# Reading a Cas2 Interface Through Its Mutations

## The two chains and the site

Target, the CRISPR-associated endoribonuclease Cas2 from bacteria: MFIVITYDVVEDDRRTRLSKMLCDFGRRVQKSVFECVLTEKQYLDLKARLDRQIDHEVDTIRYYHLCQRCVPAVEFTGTGTGPEDETDGVIIV

Starting binder, a 93-residue minibinder: SRARRRELLRLVARLREIVRRMVREGYDEELEREARRILRRMKELGFMDPVYENVMNDFLEKLRNGEKLSEDDKELVYAVVDQMQREVENMAQ

Structure prediction before any mutation:
């Protein structure tokens, strides 16, 4: 499964721990944005771990489930990377 | 809303009980119909992660077909209903 995970975590230490944890599961494509390829077990494990790390009163996490056909439709500009496997550079629109 | 959260709490609590009973006692057609109604209502209320839906559907289908659940199958469906409970409990009013 291809999942885009974005977060807005207020406290610096929590944010750093969360980003380090996410590096074990996917690619960091922006400061607070990760692209992950996960099994159902990995997804549930990650969700439970992230829930334990955040303060539910002030922090947010978003999970974007992309279908197989939607992954290559991701576009970006500037320096960076697209979805894993196929996109490797800047897309100029 | 408070009413939406309250309804979701009731639905998840019942779904968890249905899952426990079907794992322990095996397939029951009336429990499957009730579980599917609960899943549809949760989706109408905007609470249905596609991974949760897929795991629940696979669980119900395996039992209906007389397939024996592996320990991994049981752990996965329990992880889903436990995560559903945590998420609804953490919803803002």
């Amino acid at each position: 499964m291809f999942i885009v995970i974005t977060y807005d975590v207020v406290e610096d230490d929590r944010r750093t721990r969360l980003s380090k944890m996410l590096c074990d599961f996917g690619r960091r494509v922006q400061k607070s944005v990760f692209e992950c390829v996960l099994t159902e077990k990995q997804y549930l494990d990650l969700k439970a771990r992230l829930d334990r790390q955040i303060d539910h009163e002030v922090d947010t996490i978003r999970y974007y489930h992309l279908c197989q056909r939607c992954v290559p439709a991701v576009e970006f500009t500037g320096t960076g990377t697209g979805p894993e496997d196929e996109t490797d550079g800047v897309i100029i629109v | 809303s408070r009413a939406r959260r309250r309804e979701l709490l009731r639905l998840v609590a019942r779904l968890r009980e249905i899952v426990r009973r079907m794992v322990r006692e095996g397939y029951d057609e009336e429990l499957e119909r009730e579980a599917r109604r609960i899943l549809r209502r949760m989706k109408e209320l905007g609470f249905m992660d596609p991974v949760y839906e897929n795991v629940m559907n696979d669980f119900l289908e395996k039992l209906r077909n007389g397939e024996k659940l592996s320990e991994d199958d049981k752990e996965l469906v329990y992880a889903v209903v436990d995560q559903m409970q945590r998420e609804v409990e953490n919803m803002a009013q």

Cas2 is best known for working with Cas1 when bacteria store fragments of foreign DNA in their CRISPR arrays. The structures and the effects described here all come from computational prediction, not measurement, and real binding may differ.

The binder meets a target helix carrying E40, K41, Y43, L44, K47, A48, D51 and R52, with M1, H56 and H65 close by. The site mixes acids, bases and greasy patches. The binder covers it with a loop residue, D49, and with two helices, helix 3 (from P50) and helix 4 (L76 to N90).

In each problem, the parent is the best design so far, and a mutation is carried forward only if the new design replaces it.

## V51 and Q83, on facing helices

Does changing V to Y at position 51 together with Q to Y at position 83 weaken the interaction between the binder and the target? In the parent, V51 on helix 3 packs against target residues M1, E40 and Y43, while Q83 on helix 4 hydrogen-bonds to D51.

Prediction: Yes, it weakens the modelled interaction, and by a large margin. The complex can no longer be placed with confidence, so no new contacts can be read. Two bulky rings may be too much for a closely packed site, but the pair was changed together and neither can be blamed alone. The parent stays.

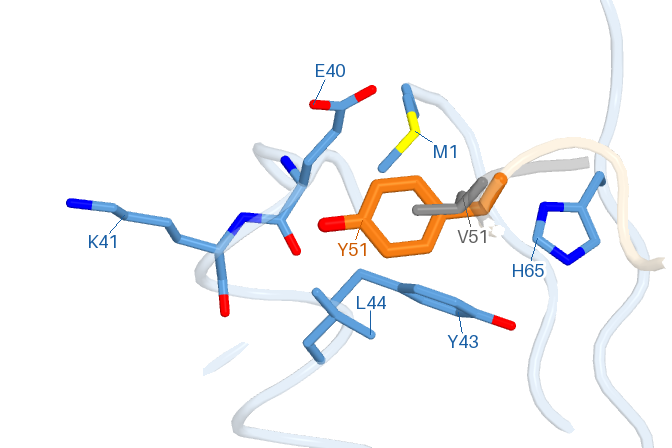
V51Y laid onto the earlier design's pose, with the old side chain in gray, the new one in orange and target residues M1, E40, K41, Y43, L44 and H65 in blue. The close-ups each come from a single predicted structure, whose polar contacts are dashed; the text goes by what most predictions agree on, which may be fewer bonds.

## The E40 patch and the loop before helix 3

True or false: D to R at position 58 strengthens binding to the target. D58 sits on helix 3 and makes no steady contact with the target.

Prediction: True, predicted binding improves. R58 forms a salt bridge with the target's E40. An idle acid near an acidic residue has given way to a base, and that charge match is the likely reason. R58 is carried forward.

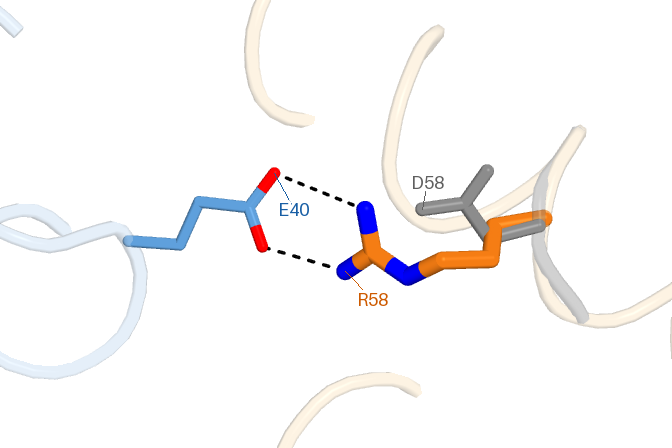
D58R on the binder, with target residue E40.

Does the variant with D to S at position 49 and R to Q at position 58 represent an improvement in binding to the target? D49, in the loop, packs on Y43, hydrogen-bonds to it and forms a salt bridge with K47. R58 holds its salt bridge with E40.

Prediction: No, a large regression in the model, with no trustworthy pose to inspect. Both mutations remove a charge that was paired with an opposite one on the target, which probably matters, though the design cannot say how the damage divides. The parent keeps D49 and R58.

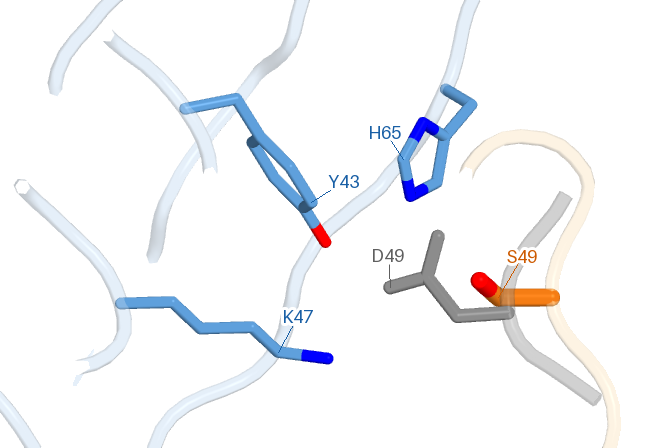
D49S laid onto the earlier design's pose, with target residues Y43, K47 and H65.

How would binding to the target shift if the binder took on D to W at position 49 and E to Q at position 75? D49 has the same contacts with Y43 and K47 as before, and E75 on helix 4 forms a salt bridge with K41.

Prediction: It would likely weaken, and severely. Again the model settles on no reliable arrangement. Tryptophan offers an aromatic surface but no negative charge for K47, and glutamine is neutral opposite K41, so lost charge pairing is a reasonable suspicion for the pair. The parent stays.

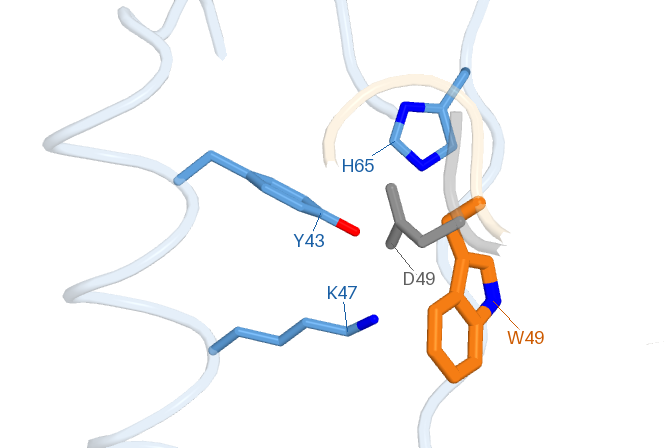
D49W laid onto the earlier design's pose, with target residues Y43, K47 and H65.

Does R to A at position 58 weaken the interaction between the binder and the target? This mutation stands alone, and R58 gives the parent its salt bridge with E40.

Prediction: Yes, the expected loss is large. A58 makes no steady contact with the target, and L76 on helix 4 also stops packing on K41. Alanine is short and uncharged, so it has nothing to offer E40. The parent keeps R58.

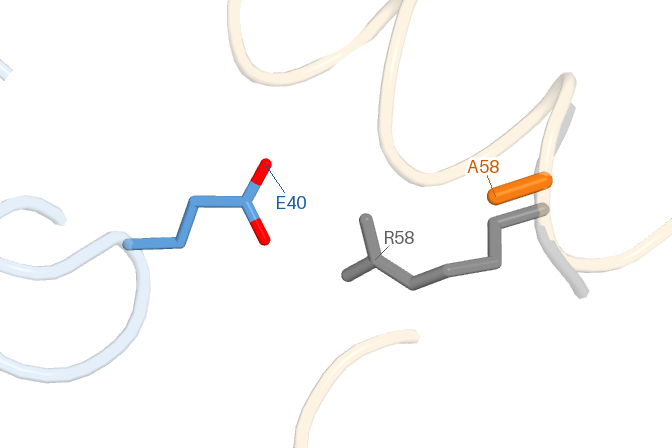
R58A on the binder, with target residue E40.

## The far end of helix 4

True or false: E to K at position 87 strengthens binding to the target. E87 forms a salt bridge with K47, but it also lies near D51, a like charge.

Prediction: False; predicted binding gets much weaker, and the pose is lost. Lysine might have suited D51, yet it would set a positive charge against K47, and that repulsion is the likelier cause. The parent keeps E87.

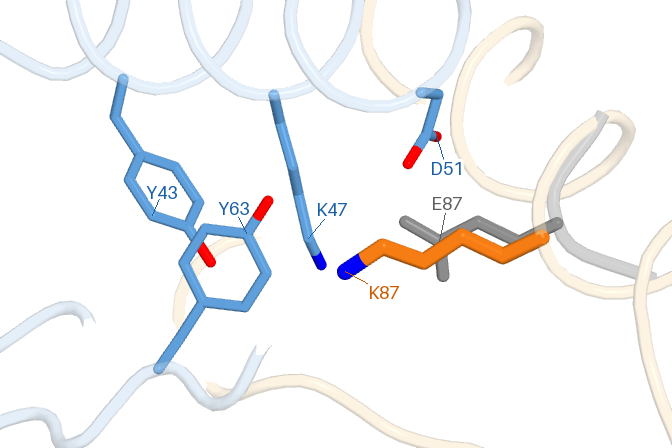
E87K laid onto the earlier design's pose, with target residues Y43, K47, D51 and Y63.

Does the variant with E to D at position 87 and N to Y at position 90 represent an improvement in binding to the target? E87 pairs with K47 as before; N90 packs on H56 and hydrogen-bonds to it.

Prediction: Yes, an improvement in the model. D87 keeps the salt bridge with K47 and the uneasy closeness to D51. Y90 gives up the hydrogen bond but packs on both H56 and D51. Elsewhere, D49 gains a hydrogen bond to H65, A79 packs on L44 and Q83 packs on K47. The larger aromatic surface of Y90 may help, but the two mutations arrived together. Both are carried forward.

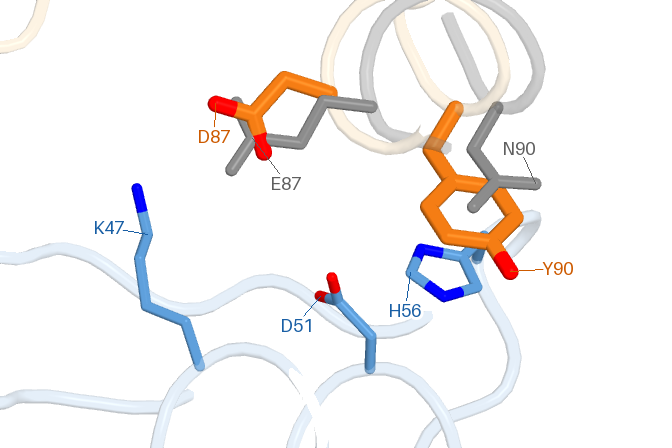
E87D and N90Y on the binder, with target residues K47, D51 and H56.

How would binding to the target shift if the binder took on Q to N at position 83 and Y to N at position 90? Q83 packs on L44 and K47 and hydrogen-bonds to D51; Y90 packs on D51 and H56.

Prediction: It would probably not shift. N83 now hydrogen-bonds to the backbone of L44, and N90 recovers its hydrogen bond to H56. Against that, R86 loses its salt bridge with D51, and D49 its hydrogen bond to H65. Gains and losses may roughly cancel. The parent keeps Q83 and Y90.

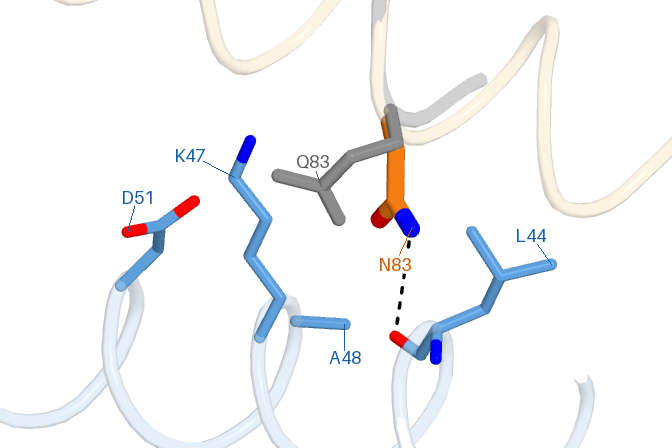
Q83N on the binder, with target residues L44, K47, A48 and D51.

## Helix 3 beside E40 and L44

Does R to Q at position 58, now made alone, weaken the interaction between the binder and the target? R58 still forms its salt bridge with E40.

Prediction: Yes, it plainly weakens the modelled interaction. Q58 has only a faint contact with E40, although N54 picks up a hydrogen bond to that residue. Glutamine is polar but carries no charge, so it probably cannot replace the salt bridge. The parent keeps R58.

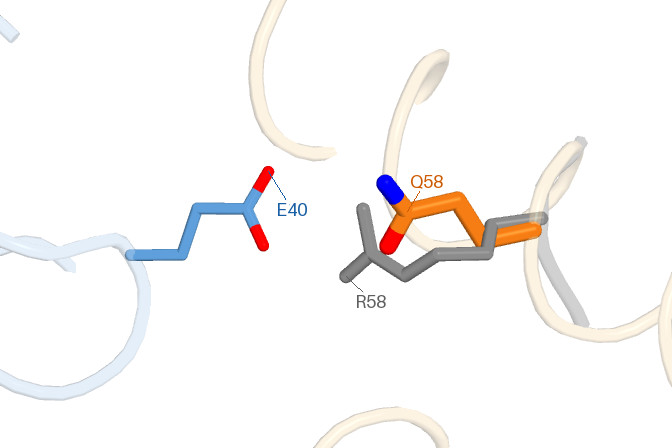
R58Q on the binder, with target residue E40.

True or false: Y to H at position 52 with V to A at position 55 strengthens binding to the target. Y52 packs on L44 and hydrogen-bonds to K47; V55 makes only marginal contact with E40.

Prediction: False; binding is predicted to be much weaker. H52 hardly meets L44 or K47, while A55 is as marginal as V55 was. Contacts made by D49, L76 and A79 are also lost, though Q83 gains a hydrogen bond to the backbone of L44. Histidine's smaller, more polar side chain may cover L44 poorly, but the pair was not separated. The parent stays.

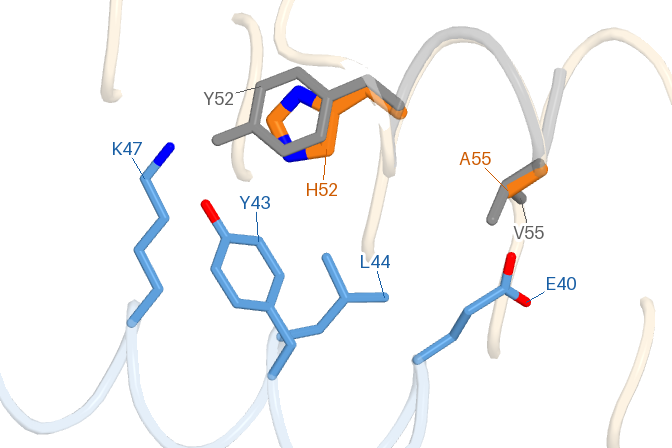
Y52H and V55A on the binder, with target residues E40, Y43, L44 and K47.

## Helix 4 over L44, K47 and D51

Does the Q to E variant at position 83 represent an improvement in binding to the target? Q83 packs on L44 and K47 and hydrogen-bonds to D51.

Prediction: No, a large regression in the model. E83 packs on A48 instead and sits near D51 with the same charge, and R86 loses its salt bridge with D51. Repulsion between the two acids is the likely reason. The parent keeps Q83.

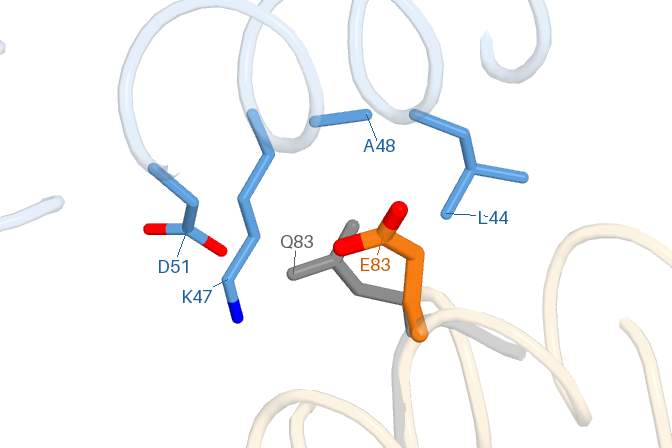
Q83E on the binder, with target residues L44, K47, A48 and D51.

How would binding to the target shift if the binder took on D to E at position 87? D87 forms a salt bridge with K47 and lies close to D51.

Prediction: It would probably not shift. E87 has the same two relationships, which fits the unchanged charge. R86 does lose its packing on A48 and its salt bridge with D51, with no visible cost to the predicted outcome. The parent keeps D87.

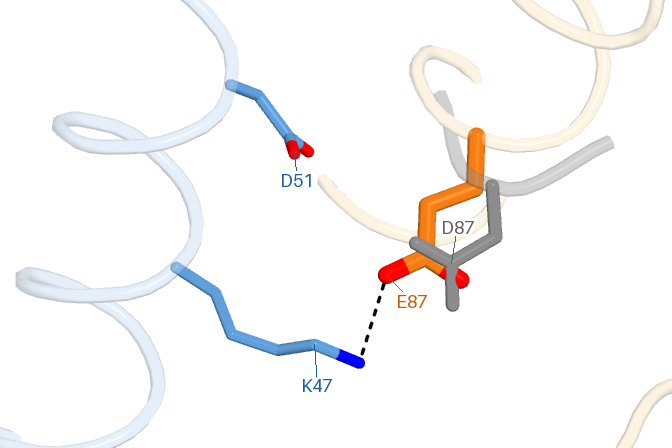
D87E on the binder, with target residues K47 and D51.

## Position 76 and the start of helix 3

Does D to E at position 72 together with L to Y at position 76 weaken the interaction between the binder and the target? D72 makes only slight contact with K41, while L76 packs on E40 and K41.

Prediction: Yes, the modelled interaction is weaker. E72 has no steady contact, and Y76 packs on K41 but no longer on E40. The salt bridge between E75 and K41 disappears, as does A79's packing on L44. Tyrosine's bulk may disturb this stretch of helix 4, though E72 could share the blame. The parent stays.

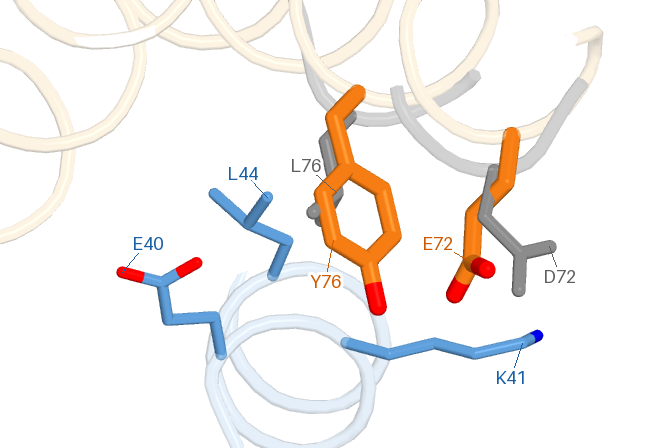
L76Y and D72E on the binder, with target residues E40, K41 and L44.

True or false: P to R at position 50 with V to A at position 88 strengthens binding to the target. P50 packs on H65, and V88 has no steady contact.

Prediction: False; binding is predicted to be far weaker. The contacts do not explain why: R50 still packs on H65, A88 remains out of contact, and D72 even gains a salt bridge with K41. The parent keeps P50 and V88.

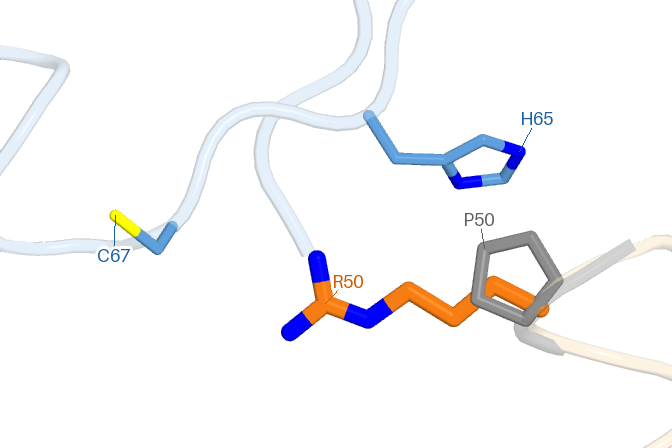
P50R on the binder, with target residues H65 and C67.

## Helix 4 and the loop, revisited

Does the variant with Q to N at position 83 and D to E at position 87 represent an improvement in binding to the target? Q83 packs on L44 and K47 and hydrogen-bonds to D51; D87 pairs with K47. Y90 stays in place.

Prediction: Yes, an improvement in the model. N83 hydrogen-bonds to the backbone of L44, and E87 keeps the salt bridge with K47. Y52 now packs on K47 and R86 on D51, while D49 loses its hydrogen bond to H65. The shorter N83 may suit L44's backbone, but D87E alone changed little and Q83N was never tried alone, so the credit belongs to the pair. Both are carried forward.

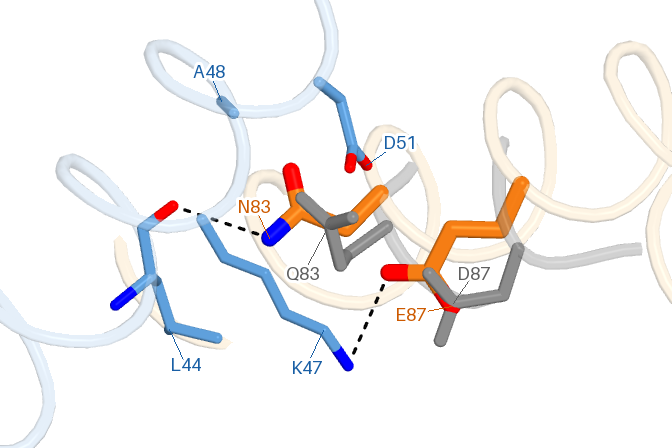
Q83N and D87E on the binder, with target residues L44, K47, A48 and D51.

How would binding to the target shift if the binder took on D to P at position 49? D49 packs on Y43, hydrogen-bonds to it and forms a salt bridge with K47.

Prediction: It would likely weaken, by a large margin, with no dependable pose. Proline has no charge to pair with K47, which is the simplest explanation. The parent keeps D49.

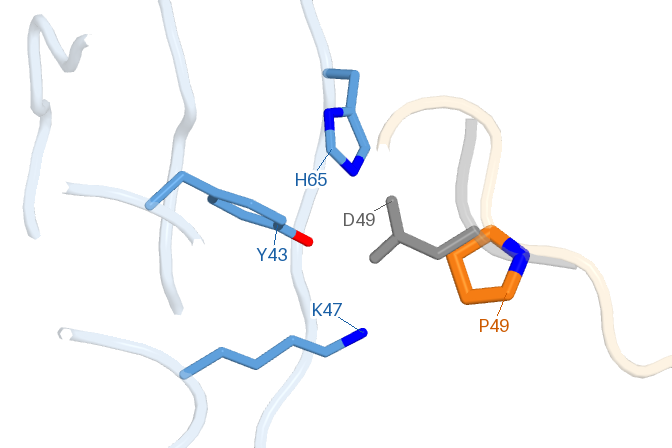
D49P laid onto the earlier design's pose, with target residues Y43, K47 and H65.

## The finished design

The best design is the parent that entered the last problem. It differs from the start by D58R, Q83N and N90Y, with position 87 back to its original E, and its predicted binding is far better than the start's.

Final binder: SRARRRELLRLVARLREIVRRMVREGYDEELEREARRILRRMKELGFMDPVYENVMNRFLEKLRNGEKLSEDDKELVYAVVDNMQREVEYMAQ

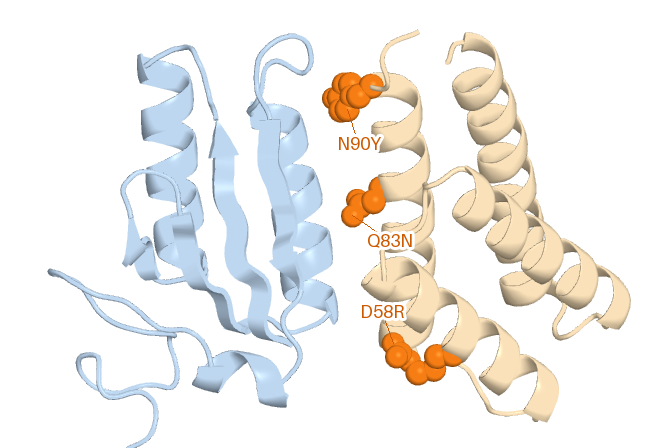
The whole final complex, with the target in pale blue, the binder in pale orange and the side chains that differ from the start as orange spheres.

## What this target wants from a binder

The predictions favor matching charge first. Position 58 wants a positive side chain for E40: arginine outperforms aspartate, alanine and glutamine, each in a comparison of its own. Position 87 wants an acid for K47. Aspartate and glutamate are close to interchangeable there, while lysine is predicted to be ruinous. Position 49 also favors aspartate, facing Y43 and K47; proline alone fails badly, and serine and tryptophan fail in company with other mutations.

Position 83 favors a neutral, polar side chain. Glutamine serves, asparagine does well alongside E87, and glutamate beside D51 is costly. Tyrosine fared badly there, but only in a pair.

Other lessons are looser, because mutations came together. The results are consistent with keeping V51, Y52 and L76 for packing around E40, Y43 and L44, E75 for K41, and P50 beside H65. At position 90, tyrosine arrived with an improvement, yet a design that returned to asparagine while also changing position 83 held level, so its own worth is unsettled.

What to avoid, then, is an acid added beside D51, a base set against K47, or the loss of a charge that already has its partner.